Editing a minibinder against a DUF2564 family protein

The target was a DUF2564 family protein from Bacillaceae, possibly a single domain of it: MTRPSEERYGYNELKQVEMAIKSAEHMVGQATRSMDEGQLQAATQALEDAKKQYYDAFSHQTGVDQAFFEFSSELIDKLSHQLDEARD

The starting binder was a helical miniprotein of 94 residues: HMKKLMNRYFRRIEAAFIEPPKLPEEELLNEMDKLDLVVELFISLIKWIPSKKERRRLIKRTIELLERIKKKYKDVPEAQRMADEMIEKLKKEL

Folding the sequences together gives this model.
């Protein structure tokens, strides 16, 4: 059981970034399997939204935050590469 | 690149929870909440590693570090629960 989110300094901001990345991961996987242009565009937008949230949160790093941002950056890069390969 | 990324991840866990003196409970639990998010991303990332042997090695090492945190903070029941939850998620990936 996790503690209530409103009592955790910085956690909510990181959780939003995590959720955005997980959503983008799902949409990229689905779009690259189907190769549907509409799905590819939606996945591109989801990944751009995740990037924006990543950079907004990055400016407030504390504690364990560096591992979080390094893993987030790596996942974003992998998803970007996967989309790039689909568009070739 | 993945090897260096994972080595830094392990060192950051050690530096945050294991190497320093015991954290006050409130600070410990806040850092463990964040560690849970890191573990979620770790699980996503290792799926990109093709070697099953390497994925299992990384999972087992993460579990080992969580067990060390539990040993250090055995007097903090919520930390035990949080670490156990993370360990169970990791075991599902073995």

The site considered here comprises a helical stretch of the target from Tyr9 to Lys22, the loop from Gln61 to Val64 and the helix following it, and part of the N-terminal tail. It mixes aromatic, aliphatic and charged side chains. All structures and effects reported here rest on computed predictions, and none was measured.

A script chose the edits, always in the binder. Each design was built from and compared with the best one so far, called the template. The first template was the starting binder, which had no reliable placement on the target.

Design 1 made Leu5Tyr in helix 1 and Leu37Pro and Val38Lys in helix 2, at positions with no dependable target contacts. Predicted affinity fell, and the edits were dropped. The binder remained unplaced. Proline lacks the amide hydrogen that a helix needs, so it may have disturbed helix 2, although the edits were not tested separately.

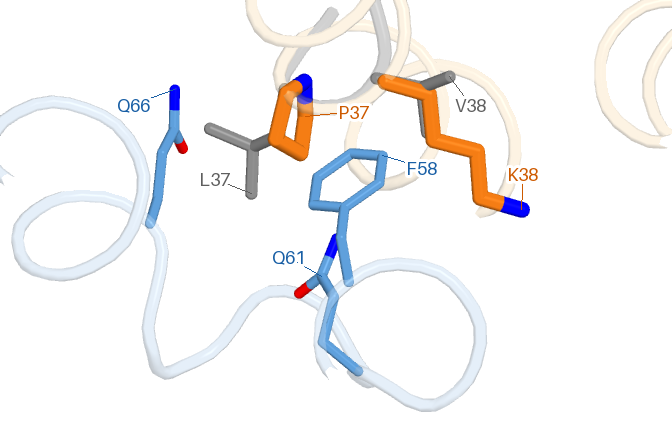
Leu37Pro and Val38Lys near target Phe58, Gln61 and Gln66, with the old binder laid onto the new pose, old side chains gray, new ones orange and target residues blue. Each close-up shows one of several predicted models, with close polar atoms joined by dashes; the description keeps to bonds found in a majority of the models.

Design 2 combined Arg8Lys and Tyr9Phe in helix 1 with Glu78Lys in helix 4, again without known contacts. Predicted affinity was essentially unchanged, and the template stayed. The helix 1 edits were conservative, keeping a positive charge and an aromatic ring, and no defined interface appeared.

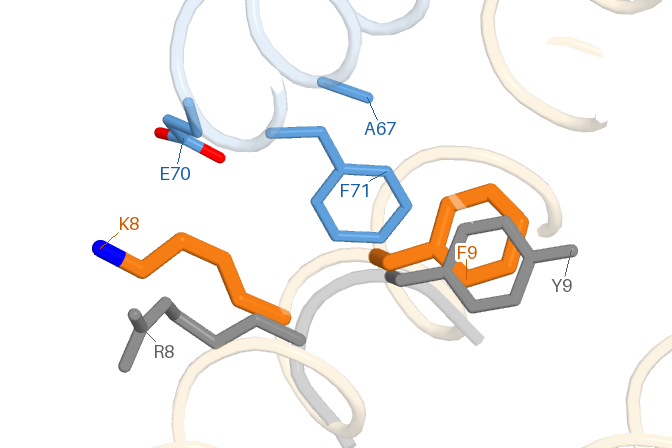
Tyr9Phe and Arg8Lys with target Ala67, Glu70 and Phe71.

Design 3 replaced two glutamates of uncertain position relative to the target, through Glu40Met in helix 2 and Glu85Ile in helix 4. It was predicted to bind about as well as the template and was set aside. Trading these charges for hydrophobic surface did not settle the binder anywhere.

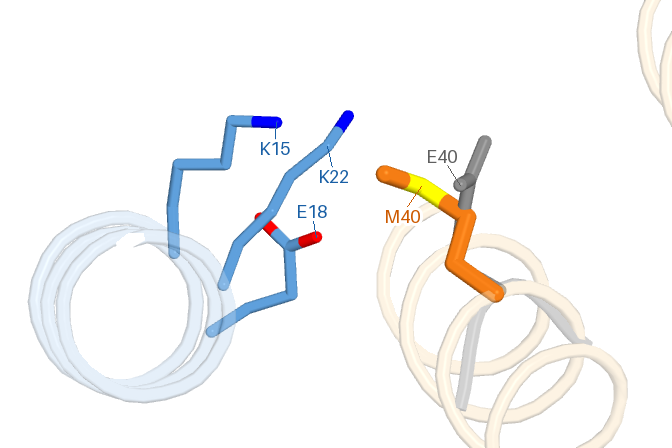
Glu40Met with target Lys15, Glu18 and Lys22.

Design 4 carried Phe42Trp and Leu45Gln in helix 2 and Glu78Arg in helix 4, none with an established partner on the target. The set was expected to hurt binding and was discarded. With the placement still uncertain, no contact could explain the loss.

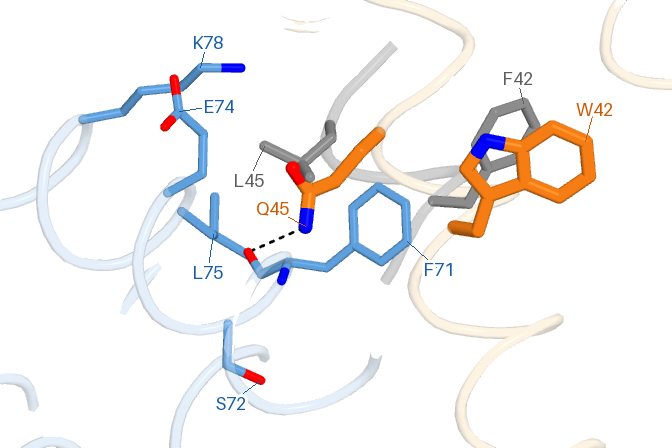
Leu45Gln and Phe42Trp with target Phe71, Glu74, Leu75 and Lys78.

Design 5 introduced Arg12Ala in helix 1 and Glu31Lys and Leu35Tyr in helix 2, where the old residues had no trustworthy contacts. Predicted affinity held roughly level, so the template remained. This time a placement emerged, with Ala12 against target Gly63 and both Lys31 and Tyr35 grazing target Val64. Such light contacts with the loop apparently added little.

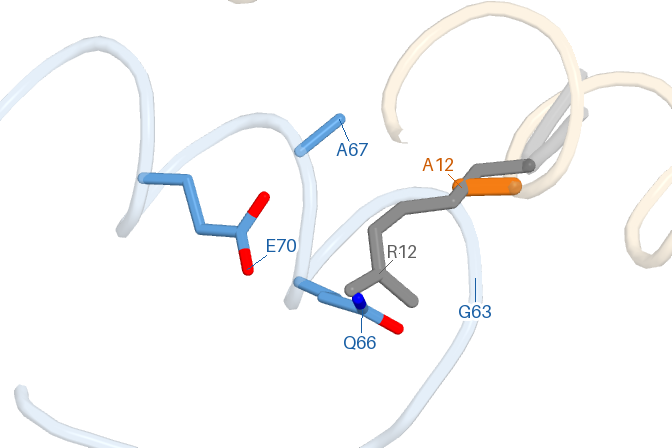
Arg12Ala with target Gly63, Gln66, Ala67 and Glu70.

Design 6 changed three helix 2 residues with no assigned contacts, through Lys34Asn, Leu41Lys and Trp48Gln. It was predicted to bind worse and was not kept. No reliable complex formed. Losing two large hydrophobic side chains may have removed useful packing surface, but losing Lys34 could also have mattered.

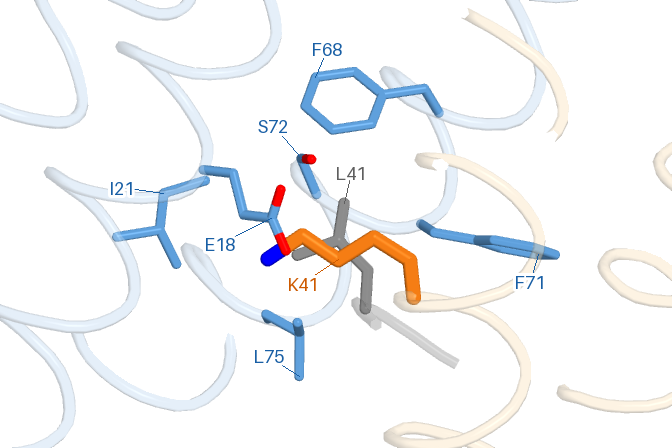
Leu41Lys with target Glu18, Ile21, Phe68, Phe71 and Leu75.

Design 7 made the polar exchanges Arg12Gln, Glu31His and Asp33Asn on the same unplaced template. They were expected neither to help nor to hurt appreciably, and were left behind. The binder still had no clear position on the target.

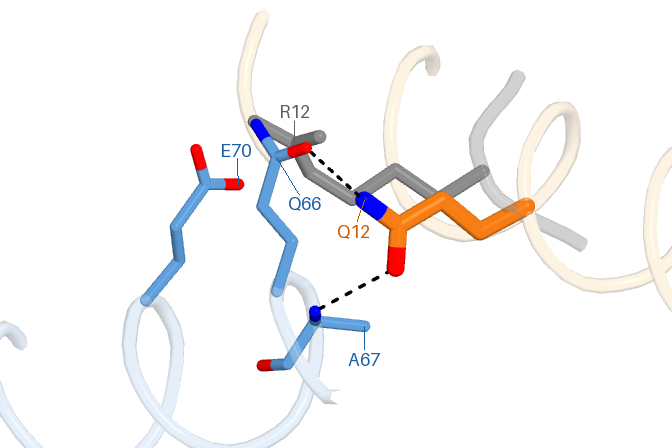
Arg12Gln with target Gln66, Ala67 and Glu70.

Design 8 paired Leu29Ser with Leu45Arg, removing two helix 2 leucines whose contacts were unknown. Predicted affinity was lower, and the template stood. There was no dependable interface to inspect. As in design 4, a polar replacement for Leu45 accompanied a loss, which hints that this position prefers a hydrophobic residue.

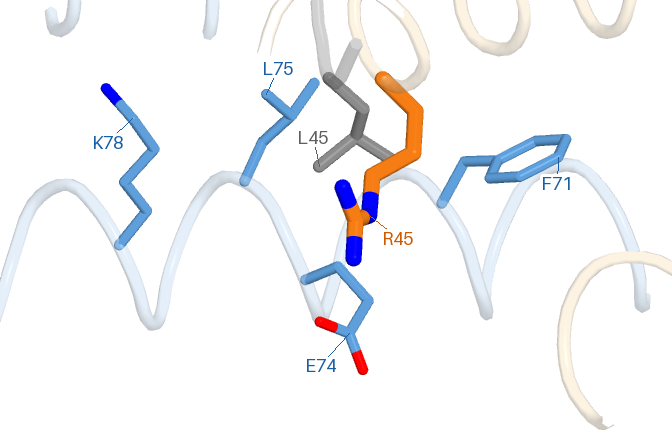
Leu45Arg with target Phe71, Glu74, Leu75 and Lys78.

Design 9 brought Ile13Met in helix 1 together with Leu41Phe and Ser44Asp in helix 2, none of which had firm contacts before. Predicted affinity rose sharply, and this became the template. The binder now had a defined position. Phe41 nestled among target Glu18, Ile21, Phe68, Phe71, Ser72 and Leu75, while Met13 met target Val64. Asp44 formed a salt bridge with target Lys22 and touched Leu75, though it lay near the target's like-charged Glu25. An aromatic ring on a largely hydrophobic patch is a plausible anchor, but the gain belongs to all three edits.

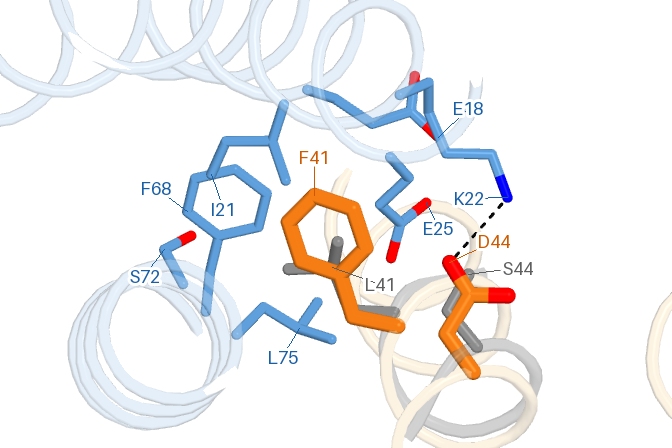
Leu41Phe and Ser44Asp with target Glu18, Ile21, Lys22, Glu25, Phe68 and Leu75.

Design 10 made Leu37Trp and Glu64Asp. Leu37 had rested against target Tyr11, Leu14, Lys15, Glu18 and Phe68, whereas the binder's Glu64, in helix 3, had no lasting contact. The pair was predicted to diminish binding and was dropped. Trp37 kept the same neighbors, but binder Phe41, Leu45 and Trp48 lost touch with target Ser72, Lys78 and Gln82, respectively. The bigger ring may have eased the far end of helix 2 away from the target in this arrangement.

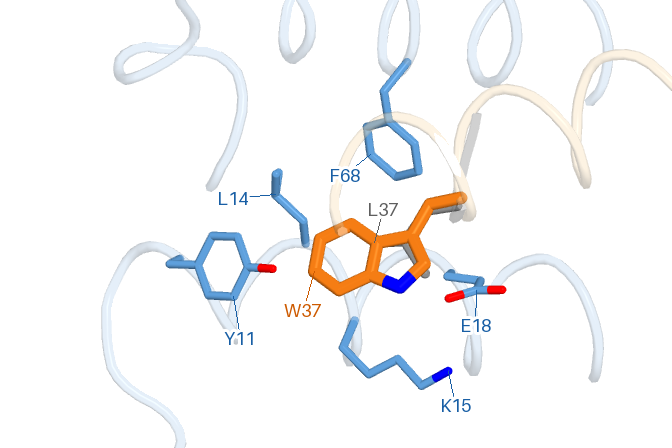
Leu37Trp with target Tyr11, Leu14, Lys15, Glu18 and Phe68.

Design 11 combined Leu5Lys, Glu40Thr and Phe42Leu. Leu5 had lain against target Glu70, Phe71 and Glu74, Phe42 had also touched Phe71, and Glu40 had sat near the target's like-charged Glu18. Predicted affinity fell steeply, and the edits were discarded. The binder lost its defined placement. Two side chains covering target Phe71 had changed at once, one becoming charged and the other smaller, which probably outweighed any relief of charge repulsion.

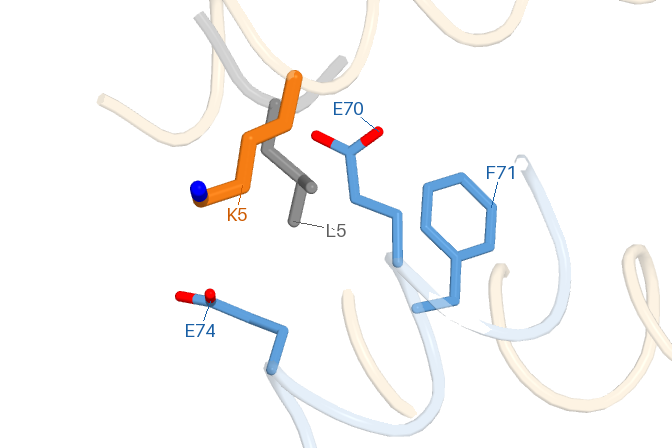
Leu5Lys with target Glu70, Phe71 and Glu74.

Design 12 made Leu5Tyr, Arg12Ser and Leu37Trp. Both leucines had the contacts just described, and Arg12 had touched target Gln66 and Ala67, with a hydrogen bond to Gln66 and a salt bridge to Glu70. The design was predicted to bind far better and became the template.

The binder shifted on the target. Tyr5 lay against target Ala67 and Phe71, Ser12 touched target Val64 and hydrogen-bonded to the Ala67 backbone, and Trp37 retained the leucine's partners. Binder Lys4 gained a salt bridge to target Glu74, and binder Arg8 and Ala16 reached target Ala67 and Gly63. Meanwhile, binder Met6 and Tyr9 left target Phe71, and Met13 left Val64. The small serine may have let helix 1 settle differently. Leu5Tyr and Leu37Trp had each appeared in a losing design, so the value of an edit may depend on its companions.

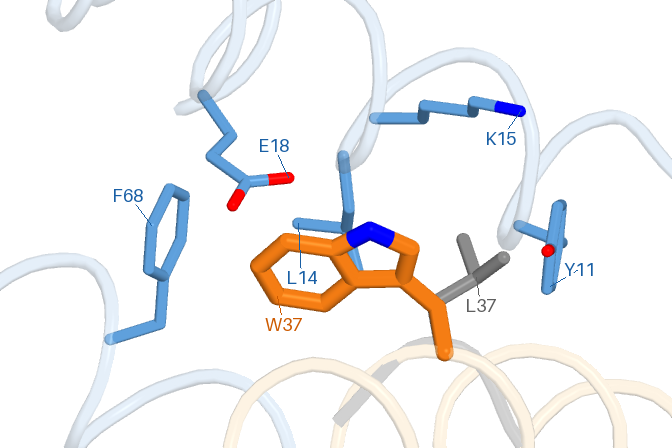
Leu37Trp with target Tyr11, Leu14, Lys15, Glu18 and Phe68, with the old binder laid onto the new pose.

Design 13 reversed two charges with Arg11Glu and Asp44Arg. Arg11 had no persistent target contact, and Asp44, after the shift, sat near the target's negative Glu18. The pair was predicted to boost binding and was carried forward as the template. Arg44 formed a salt bridge with Glu18, although it also approached the target's positive Lys22, and Glu11 stayed clear of the interface. Binder Arg8 gained a hydrogen bond to target Gln66, while Ala16 and Glu31 lost their contacts with target Gly63. Turning repulsion at Glu18 into attraction is the likeliest explanation, though Glu11 may have contributed indirectly.

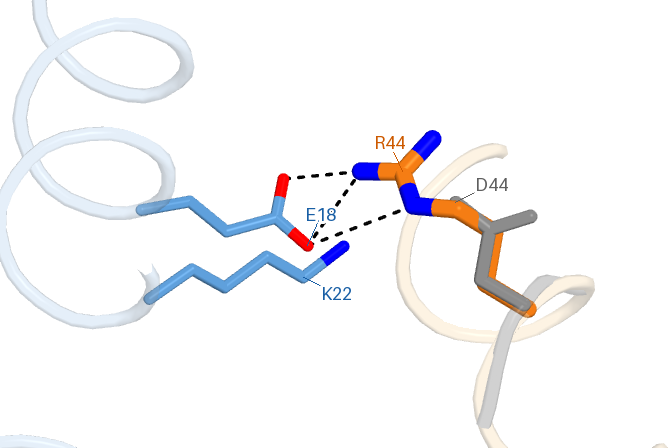
Asp44Arg with target Glu18 and Lys22.

Design 14 made Ser12Tyr and Trp37Val. Ser12 had contacted target Val64 and the Ala67 backbone, and Trp37 had spanned target Tyr11, Leu14, Lys15, Glu18 and Phe68. Predicted affinity was much lower, and the template stayed. Val37 no longer reached Glu18, and Tyr12 lay along target Gln66, Ala67 and Glu70, hydrogen-bonding to Glu70. The binder moved, gaining some contacts around target Phe71 but losing the Lys4 salt bridge and the Arg8 hydrogen bond. Bulk at position 12 may have displaced helix 1 while valine underfilled the space at 37.

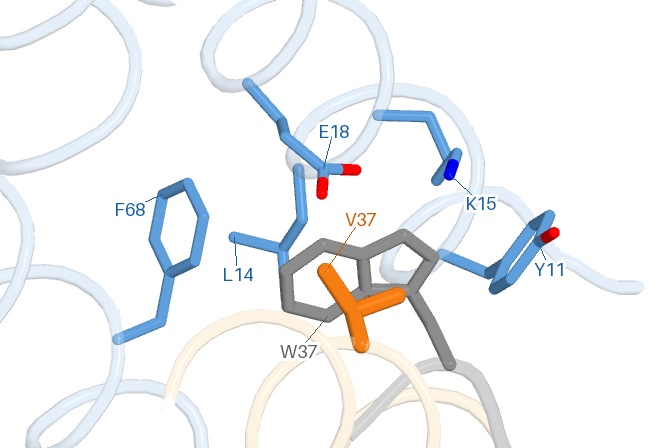
Trp37Val with target Tyr11, Leu14, Lys15, Glu18 and Phe68.

Design 15 combined Ala16Trp and Glu31Thr. Both old residues had touched target Val64, and Glu31 had hydrogen-bonded to target Thr62. These edits were expected to hurt considerably and were not retained. Trp16 spread across target Thr62, Gly63 and Val64, while Thr31 kept only the Val64 contact. Binder Lys34 now merely touched Thr62, losing its hydrogen bond there and its packing against target Val64 and Asp65. The large ring may have crowded the loop, or the shorter threonine may have left it less well supported.

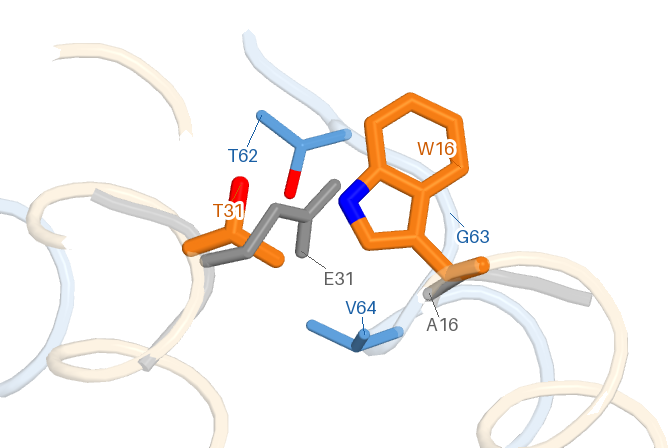
Glu31Thr and Ala16Trp with target Thr62, Gly63 and Val64.

Design 16 made Lys34His, Glu40Ile and Arg44Gln along helix 2. Lys34 had touched target Gly10, Leu14 and Val64, hydrogen-bonded to Thr62 and the His60 backbone, and formed a salt bridge with Asp65. Glu40 had leaned on and hydrogen-bonded to target Tyr11, and Arg44 had paired with target Glu18. Predicted affinity fell a long way, and the design was rejected. No reliable placement survived. Histidine lacks lysine's reach and dependable charge, isoleucine's side chain cannot hydrogen-bond, and glutamine is neutral, so several polar anchors probably failed together.

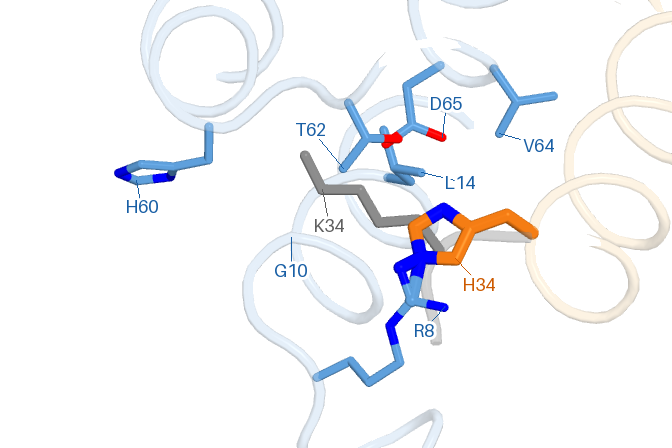
Lys34His with target Gly10, Leu14, His60, Thr62, Val64 and Asp65.

Design 17 paired Val38Glu with Glu40Ile. Val38 had only brushed target Val64, and Glu40 had held target Tyr11. The design was predicted to bind much worse, leaving the template in place. The binder's position again became uncertain. Both designs containing Glu40Ile had lost heavily, which suggests that the Tyr11 hydrogen bond mattered, but burying a new charge near Val64 could also explain this result.

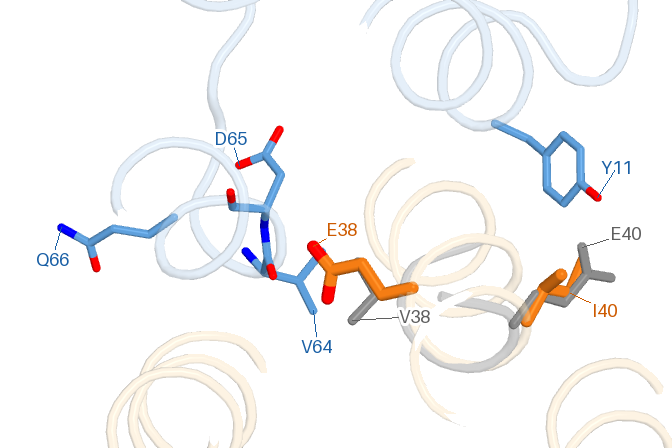
Glu40Ile and Val38Glu with target Tyr11, Val64, Asp65 and Gln66, with the variant laid onto the earlier design's pose.

Design 18 made His1Phe at the binder's N-terminus and Leu35Trp in helix 2. His1 had skimmed target Phe71 and Glu74, and Leu35 had rested on target Val64. The pair was predicted to diminish binding greatly and was dropped. Phe1 made fuller contact with the same partners, and Trp35 still touched Val64, but binder Glu31 no longer did. Crowding at the loop is possible, although these small contact changes do not account for so large a loss.

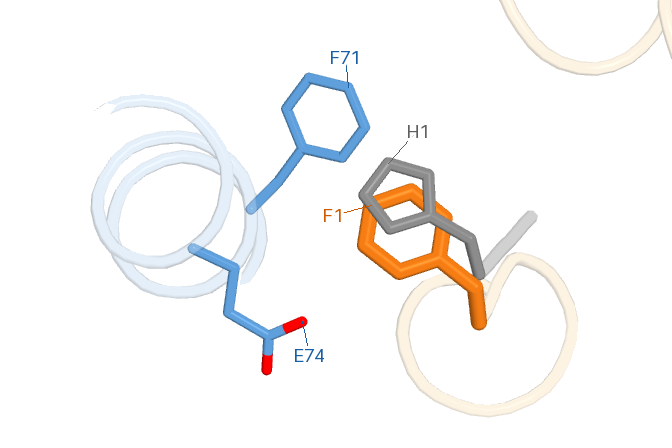
His1Phe with target Phe71 and Glu74.

The best overall was design 13, which had a confidently modelled interface and far higher predicted affinity than the start. It carried Leu5Tyr, Arg11Glu, Arg12Ser, Ile13Met, Leu37Trp, Leu41Phe and Ser44Arg.

Its sequence was: HMKKYMNRYFESMEAAFIEPPKLPEEELLNEMDKLDWVVEFFIRLIKWIPSKKERRRLIKRTIELLERIKKKYKDVPEAQRMADEMIEKLKKEL

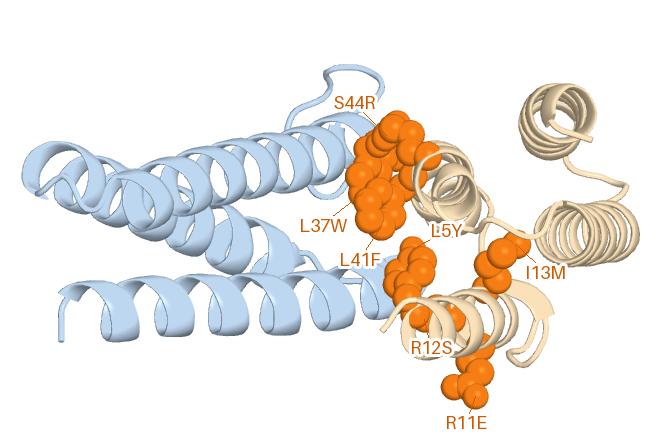
The whole final complex, with the target pale blue, the binder pale orange and side chains that differ from the start shown as orange spheres.

The predictions favor a binder that lays aromatic side chains from two helices across this site. On helix 2, Trp37 covers target Tyr11, Leu14, Lys15, Glu18 and Phe68, and Phe41 covers Glu18, Phe68 and Phe71. On helix 1, Tyr5 covers target Ala67 and Phe71. Around target Val64, they favor a close fit from small residues at binder positions 12 and 16, alongside Phe17, Glu31 and Leu35.

At the edges, they favor matched polar partners. Binder Lys34 supplies a long, positive side chain for target His60, Thr62 and Asp65. Positive residues at binder positions 4, 8 and 44 meet target Glu74, Glu70 and Glu18, respectively. Binder Asp33 and Asp36 pair with the target's Arg8, and binder Glu40 hydrogen-bonds to target Tyr11.

The predictions disfavor bulky rings at positions 12, 16 and 35, a small residue at 37, new charges on hydrophobic contacts at 5, 38 and 41, and removal of the polar anchors at 34, 40 and 44. Because every design changed several residues together, these preferences remain inferences about single positions.